# Reading an antibody interface with a DUF4298 protein

The target is a DUF4298 domain-containing protein from Actinomycetes: MNNSPEEHTPDQKAALERLSVAQGNLVKSREAYEKAVEGLEAIKAYNETMKPLMAYYDNGWQADVTATDSIFERPEAAGEDEIWDMHGGQYELMRELLALSSQFFVRVPGEDSDEN

The starting binder is an antibody Fv: VH: EVTLKESGPALVKPTQTLTLTCTFSGFSASTIGVGLGWIRQPPGKALEWLANIFRAGTKAYNPSLKNRLTISKDTSKNQVVLTMTNMDPVDTATYYCARFSIYPRSVWGQGTMVTVSS VL: DIQMTQSPSSLSASVGDRVTITCLASEDIDMLLAWYQQKPGKAPKLLISAASKLQSGVPSRFSGSGSGTDYTLTISSLQPEDFATYYCQQLYLEPVTFGGGTKVEIK

Predicted complex (target, then binder):
């Protein structure tokens, strides 16, 4: 038997309203999940591009910068700050992810202090 | 380059709430996203970390103080704000704003002395 | 929480001496450790990051070493301007923690 909205009891109407709110939050959560996965893939790609950059920075970069220090127009990669800004950003992004993940899993031993 | 400057009251009465503002200047909005935090040092004592706020707004607090601390940021104003409730004379310290890094780009403000007394 | 135990708490040495300061972490911090120098009335100054990376403009007599839980700051030939308090800091995991400091006095 089909129940129309006019035939719902007051308790059923209240329950359906609570379910409707929950449905809205479920939809928002699905959308947020898809964006979070896209962000995770972007972070992986960022980490991959940093590998050859940091390998060169750790081996050979300084010699090439020294050899070319009289040349006026050099690529941005000759600027140590440009490389350090990207490496520093990578580090801080990973630290933020670690902090967020740690807070999710409640990593404080024997301490009940996770009210935030 | 990037500089950090603390501002706030030099004197606070016991039980009052301390509000400190860290204003940074320099030319990268990405500097705002690097973990900015607060450290304090009571006179003649060791450094004590208070809180960090990260680029995406993730917050971390010293667990022994977290019920008293709130950190926030306003990227449009280049500011990070720390609020500490229920101040006590033992909280008398120099308060520093700092950007931490595992590479040699760490930056500290000059610090602001906060005295808590009646 | 990761505890940083710094030793000695103070030392006296002559100009030209080799000085060694140690930090022990209560758990492996994967070389995510910084060393700071602080002079009276001043903010801490970063000397070394990532356990061994010397900050630009810091004299080469400063060096850092170590891994796992054991870390060392060495001043190979102490100079009068090295009078200061030195701190280690772990950056591996929140809460960020500092060593108790080592006050270096020049005889």
């Amino acid at each position: 038997m089909n129940n129309s909205p006019e035939e719902h009891t007051p308790d059923q109407k209240a329950a359906l309203e609570r379910l409707s709110v929950a449905q809205g939050n479920l939809v928002k959560s699905r959308e947020a999940y898809e964006k979070a996965v896209e962000g995770l893939e972007a972070i992986k790609a960022y980490n991959e591009t940093m590998k050859p950059l940091m390998a060169y920075y750790d081996n050979g970069w300084q010699a090439d910068v020294t050899a070319t220090d009289s040349i006026f127009e050099r690529p941005e990669a000759a600027g140590e700050d440009e490389i350090w800004d990207m490496h520093g950003g990578q580090y801080e992004l990973m630290r933020e992810l670690l902090a967020l993940s740690s807070q999710f899993f409640v990593r404080v031993p024997g301490e009940d202090s996770d009210e935030n | 380059e990037v500089t950090l400057k603390e501002s706030g009251p030099a004197l606070v009465k016991p039980t009052q709430t301390l509000t400190l503002t860290c204003t940074f200047s320099g030319f990268s909005a990405s500097t705002i996203g690097v973990g900015l935090g607060w450290i304090r040092q009571p006179p003649g004592k060791a450094l004590e970390w208070l809180a960090n706020i990260f680029r995406a707004g993730t917050k971390a607090y010293n667990p022994s103080l977290k019920n008293r601390l709130t950190i926030s940021k306003d990227t449009s104003k280049n500011q990070v704000v720390l609020t500490m409730t229920n101040m006590d004379p033992v909280d008398t310290a120099t308060y520093y704003c700092a950007r931490f890094s595992i590479y040699p780009r760490s930056v500290w403000g000059q610090g602001t002395m906060v005295t808590v007394s009646s | 929480d990761i505890q940083m135990t710094q030793s000695p708490s103070s030392l006296s040495a002559s100009v030209g001496d080799r000085v060694t300061i140690t930090c022990l972490a209560s758990e492996d911090i994967d070389m995510l450790l910084a060393w700071y120098q602080q002079k009276p009335g001043k903010a801490p100054k970063l000397l070394i990051s990532a356990a061994s990376k010397l900050q630009s403009g810091v004299p080469s007599r400063f060096s850092g070493s170590g891994s796992g839980t054991d870390y060392t700051l060495t001043i190979s030939s102490l100079q009068p301007e090295d009078f200061a308090t030195y701190y280690c800091q772990q950056l591996y995991l929140e809460p960020v923690t500092f060593g108790g400091g080592t006050k270096v006095e020049i005889k």

The site is a helical surface lying mostly between target residues E80 and Q103. It mixes acids (D81, D85, E92, E96) with aromatic rings (W84, Y91) and the positively charged R95.

Binder residues always carry a VH or VL label, and numbering runs sequentially along each chain, without an antibody numbering scheme. Every structure and effect here is computed, and none has been confirmed by experiment.

## CDR-H2 and target E96

Is predicted binding lower or higher after VH T58→R? Far lower than in the starting design. The threonine sits against target E96 and hydrogen-bonds to it through both backbone and side chain. Arginine might seem a natural partner for an acid, but the variant cannot be placed reliably on the target. A long side chain probably cannot reproduce the close fit of a short hydroxyl-bearing one.

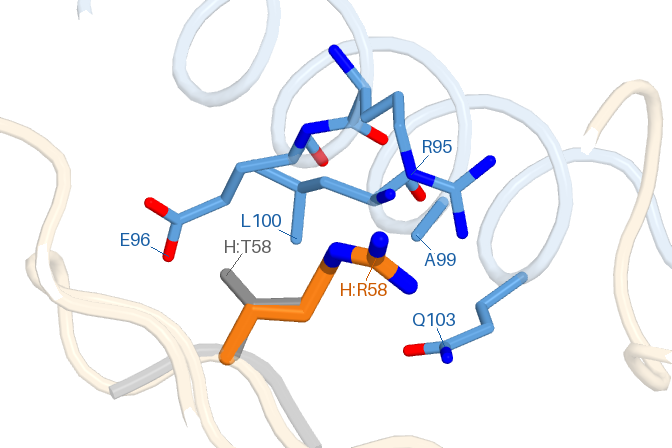
VH T58→R laid onto the earlier pose near target R95, E96, A99, L100 and Q103, with the old side chain gray, the new one orange and target residues blue. These views use one predicted model apiece and draw its polar contacts as dashes; only those that persist from model to model count as bonds in the text.

What is the expected effect of VH R55→F on binding? Essentially none, so the starting design stays. Arginine and phenylalanine both hydrogen-bond to target E96 through the backbone, which may explain why the positive charge is dispensable. Elsewhere, VH V34 loses its contact with target E92 at no evident cost.

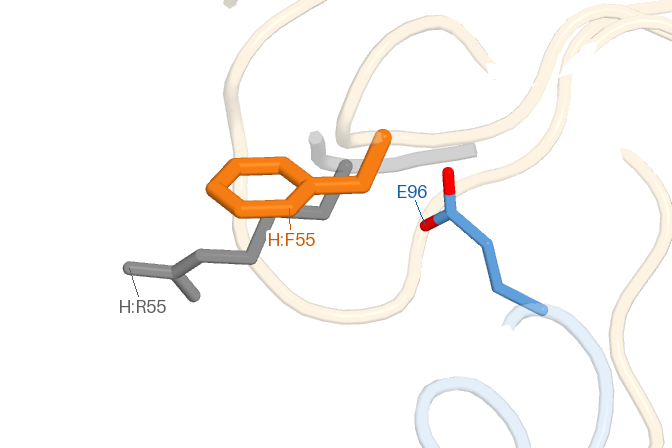
VH R55→F beside target E96.

How does VH A56→K compare with the best design so far? It probably underperforms by a wide margin. The alanine's backbone hydrogen-bonds to target E96, while the lysine variant has no dependable modelled arrangement. The loop may lie too close to the target here to house a long side chain, even one of complementary charge.

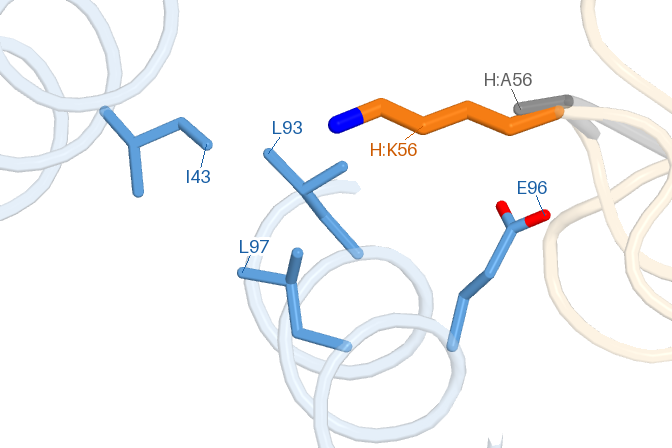
VH A56→K laid onto the earlier pose, with target I43, L93, E96 and L97.

Is VH G57→I an improvement? No, it is predicted to be a large step backward. This glycine also offers a backbone hydrogen bond to target E96, and with isoleucine the binder's position becomes uncertain. Glycine allows backbone angles that a branched residue resists, so the substitution plausibly distorts the turn facing the acid.

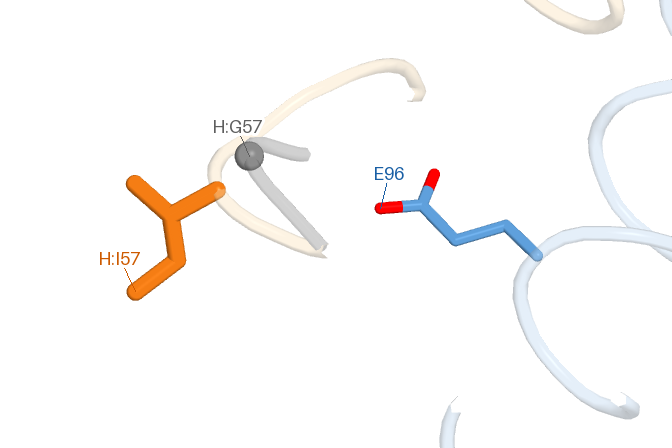
VH G57→I laid onto the earlier pose beside target E96.

## CDR-H3 and CDR-L3 at target W84, Y91 and R95

Does VH P104→F make this a weaker binder? Yes, much weaker in the prediction. The CDR-H3 proline rests against target W84, a common pairing of a compact ring with an aromatic face. The phenylalanine variant gives no trustworthy contacts to compare. Added bulk, the loss of proline's hold on the loop's shape, or both could be responsible.

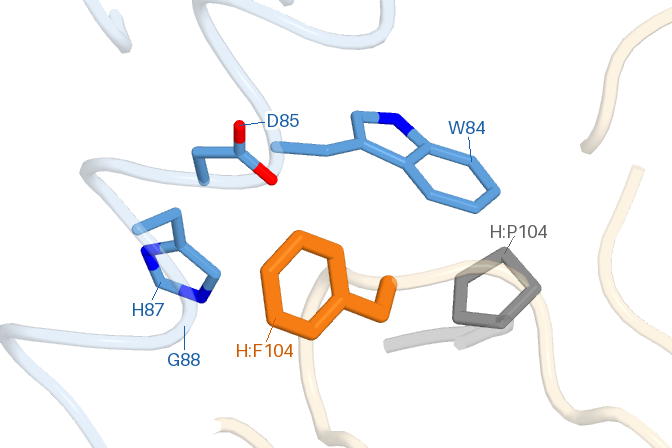
VH P104→F with target W84, D85, H87 and G88.

Does VL L91→W sacrifice binding strength? Yes, predicted strength falls, and the starting design is still the best so far. This CDR-L3 leucine hydrogen-bonds through its backbone to target Y91 and R95. Tryptophan has the same backbone atoms, yet the variant does not settle into a convincing complex. Its large double ring may be hard to accommodate.

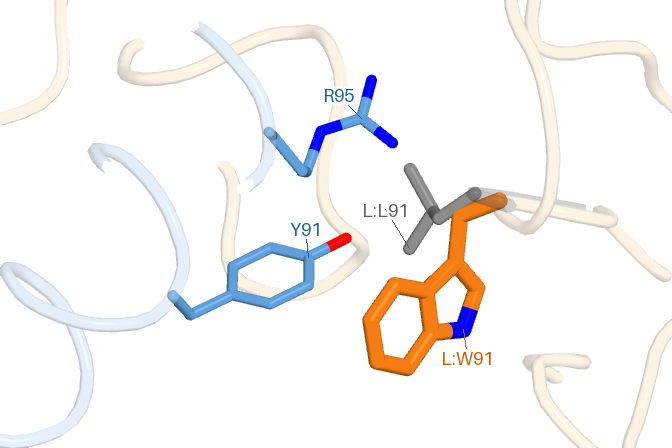
VL L91→W laid onto the earlier pose near target Y91 and R95.

Does modelled binding go down or up with VL E94→D? Up, and the substitution is carried forward. In CDR-L3, both glutamate and aspartate form a salt bridge with target R95. Aspartate is shorter by one methylene group, so it may hold the same charge pair with less flexibility or at a more comfortable spacing.

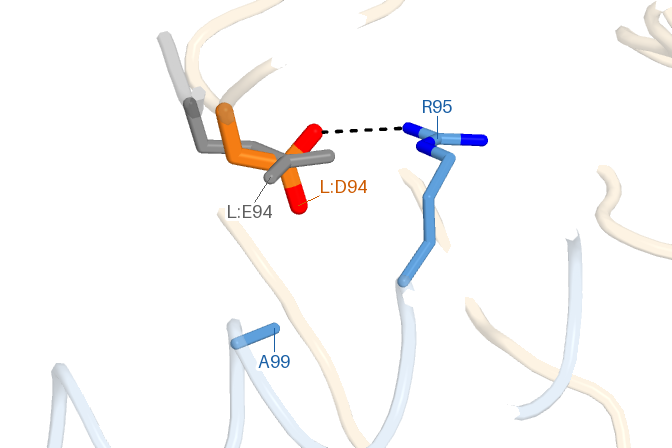
VL E94→D with target R95 and A99.

## CDR-H1 and CDR-H2 from target E92 to Q103

What should we expect from adding VH T58→Y? Greatly diminished binding, so it is not kept. In the best design so far, the threonine hydrogen-bonds to target E96 and nestles against E96, A99 and L100. With tyrosine, no reliable binding geometry emerges. Since arginine fares badly too, the likely requirement is a small side chain, and a hydroxyl at the end of a ring is no replacement.

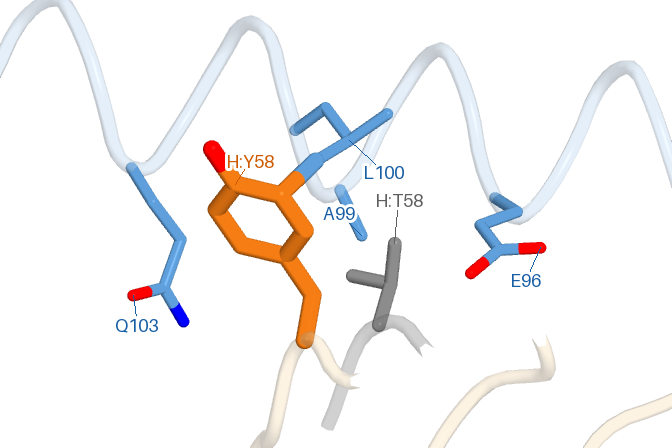
VH T58→Y with target E96, A99, L100 and Q103.

How does VH G35→S measure up against the best design so far? It probably outperforms it, and joins VL E94→D. The CDR-H1 glycine only grazes target E92, whereas serine hydrogen-bonds to it. A small hydroxyl suits a nearby carboxylate, which is a plausible source of the gain.

Other contacts shift as well. VH I102 now meets target G88 and VL A50 meets target W84, while VH F54 loses touch with target A99.

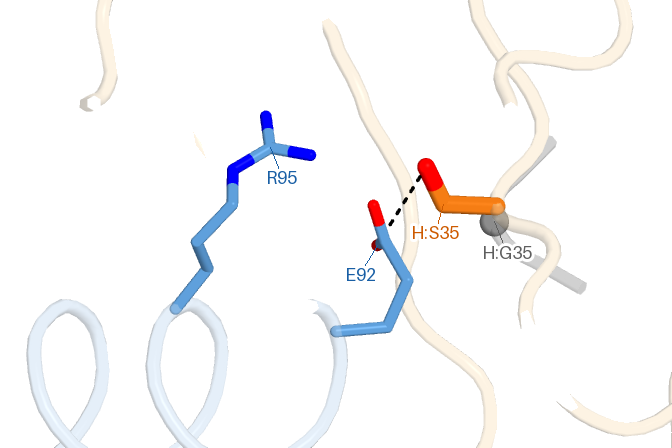
VH G35→S with target E92 and R95.

Does VH K59→E improve on that design? Yes, it is a predicted improvement, and it is kept. Either residue at this CDR-H2 position makes a backbone hydrogen bond to target Q103, and the variant loses the salt bridge between VH R105 and target D81. These contacts do not explain the gain.

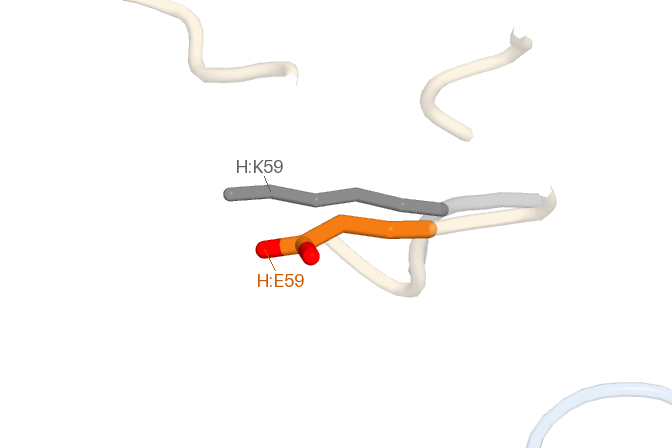
VH K59→E, with no target residue close enough to be drawn.

## Nonpolar side chains along target D85 to R95

Does VL V96→L weaken the binder? No, it is predicted to strengthen it, and the leucine is carried forward. Valine in this CDR-L3 position scarcely reaches target R95, while the longer leucine lies against it. Arginine has a hydrocarbon stem below its charged tip, so a nonpolar neighbor may help steady it.

VH S35 also gains a hydrogen bond to target R95. Farther away, VH R105 recovers its salt bridge with target D81 and hydrogen-bonds to that residue's backbone, so the benefit may be spread across the interface.

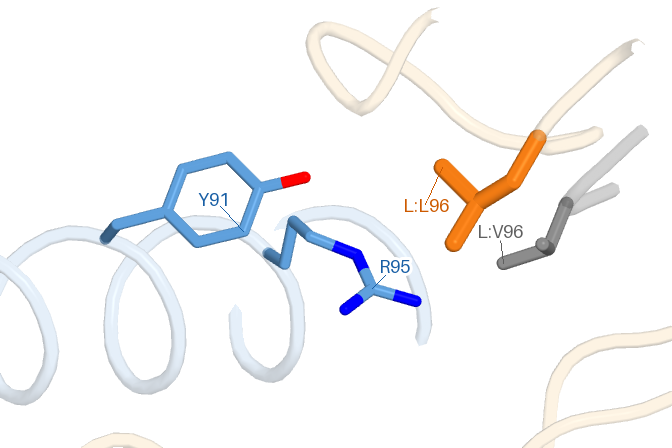
VL V96→L with target Y91 and R95.

Does VH I32→L cost any binding strength? No, computed strength is about the same, and the design keeps isoleucine. That CDR-H1 residue touches target D85, M86 and G89, while leucine retains only the D85 contact. The exact shape of this side chain appears to matter little, at least between these two isomers.

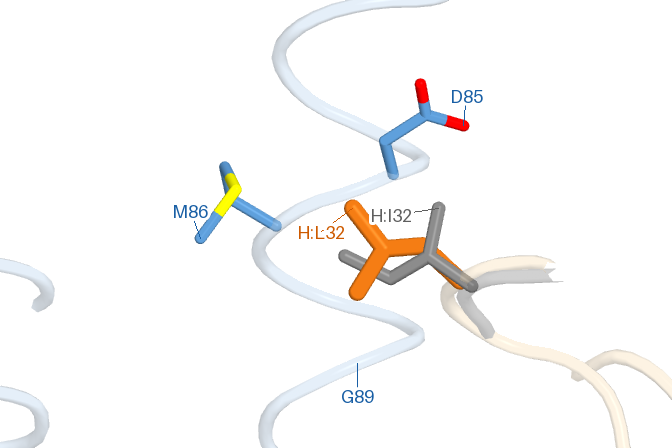
VH I32→L with target D85, M86 and G89.

Is predicted binding lower or higher after VL L91→F? Neither; it is essentially the same, and leucine stays. The leucine's backbone hydrogen bond to target Y91 disappears, and phenylalanine merely brushes target R95. VL K53 also stops leaning against target Y57. The contacts do not show what offsets these losses. This position may tolerate a single ring more readily than tryptophan's double one, although the two variants start from different designs.

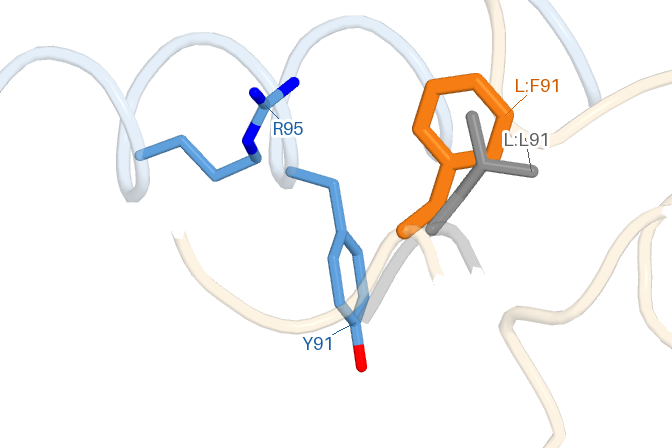
VL L91→F with target Y91 and R95.

What is VH I102→Q expected to do to binding? Diminish it, so the substitution is dropped. The CDR-H3 isoleucine fits against target G88 and Y91, but glutamine finds no consistent partner. VH I32 also loses its contacts with target D85, M86 and G89, though VH Y103 now touches and hydrogen-bonds to target D81. A patch formed by glycine and an aromatic ring probably suits a nonpolar side chain better than an amide.

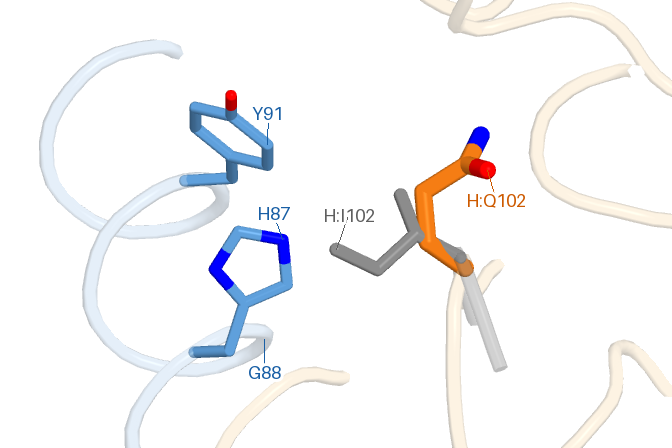
VH I102→Q with target H87, G88 and Y91.

## The whole interface

The best design overall carries VH G35→S, VH K59→E, VL E94→D and VL V96→L. It is predicted to bind far better than the start, with moderate confidence in the modelled interface.

Its sequence is: VH: EVTLKESGPALVKPTQTLTLTCTFSGFSASTIGVSLGWIRQPPGKALEWLANIFRAGTEAYNPSLKNRLTISKDTSKNQVVLTMTNMDPVDTATYYCARFSIYPRSVWGQGTMVTVSS VL: DIQMTQSPSSLSASVGDRVTITCLASEDIDMLLAWYQQKPGKAPKLLISAASKLQSGVPSRFSGSGSGTDYTLTISSLQPEDFATYYCQQLYLDPLTFGGGTKVEIK

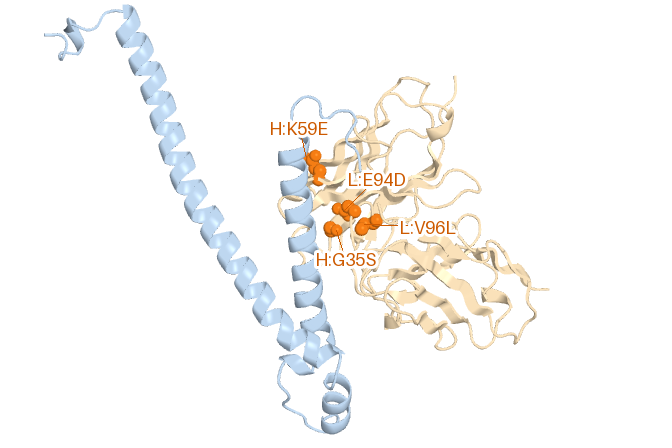
The final complex, with the target pale blue, the binder pale orange and the side chains that differ from the start as orange spheres.

Around target E96, the predictions favor a compact CDR-H2. VH A56, G57 and T58 supply backbone hydrogen bonds, and the threonine adds its hydroxyl. At target E92 and R95, they favor a small hydrogen-bonding residue at VH 35, a short acid at VL 94 and leucine's nonpolar reach at VL 96. Glutamate is preferred to lysine at VH 59, for reasons that remain unclear.

In CDR-H3, the favored arrangement keeps nonpolar VH I102 against target G88 and Y91, and VH P104 against target W84. VH Y103 meets target W84 and H87, and VH R105 pairs with target D81 and D85, although no variant tests either residue.

The predictions leave some latitude at VH 32, VH 55 and VL 91. They argue against bulky residues at VH 56 to 58, phenylalanine at VH 104, tryptophan at VL 91 and a polar amide at VH 102. Even on this acidic surface, they favor a close fit around target E96 over added positive charge.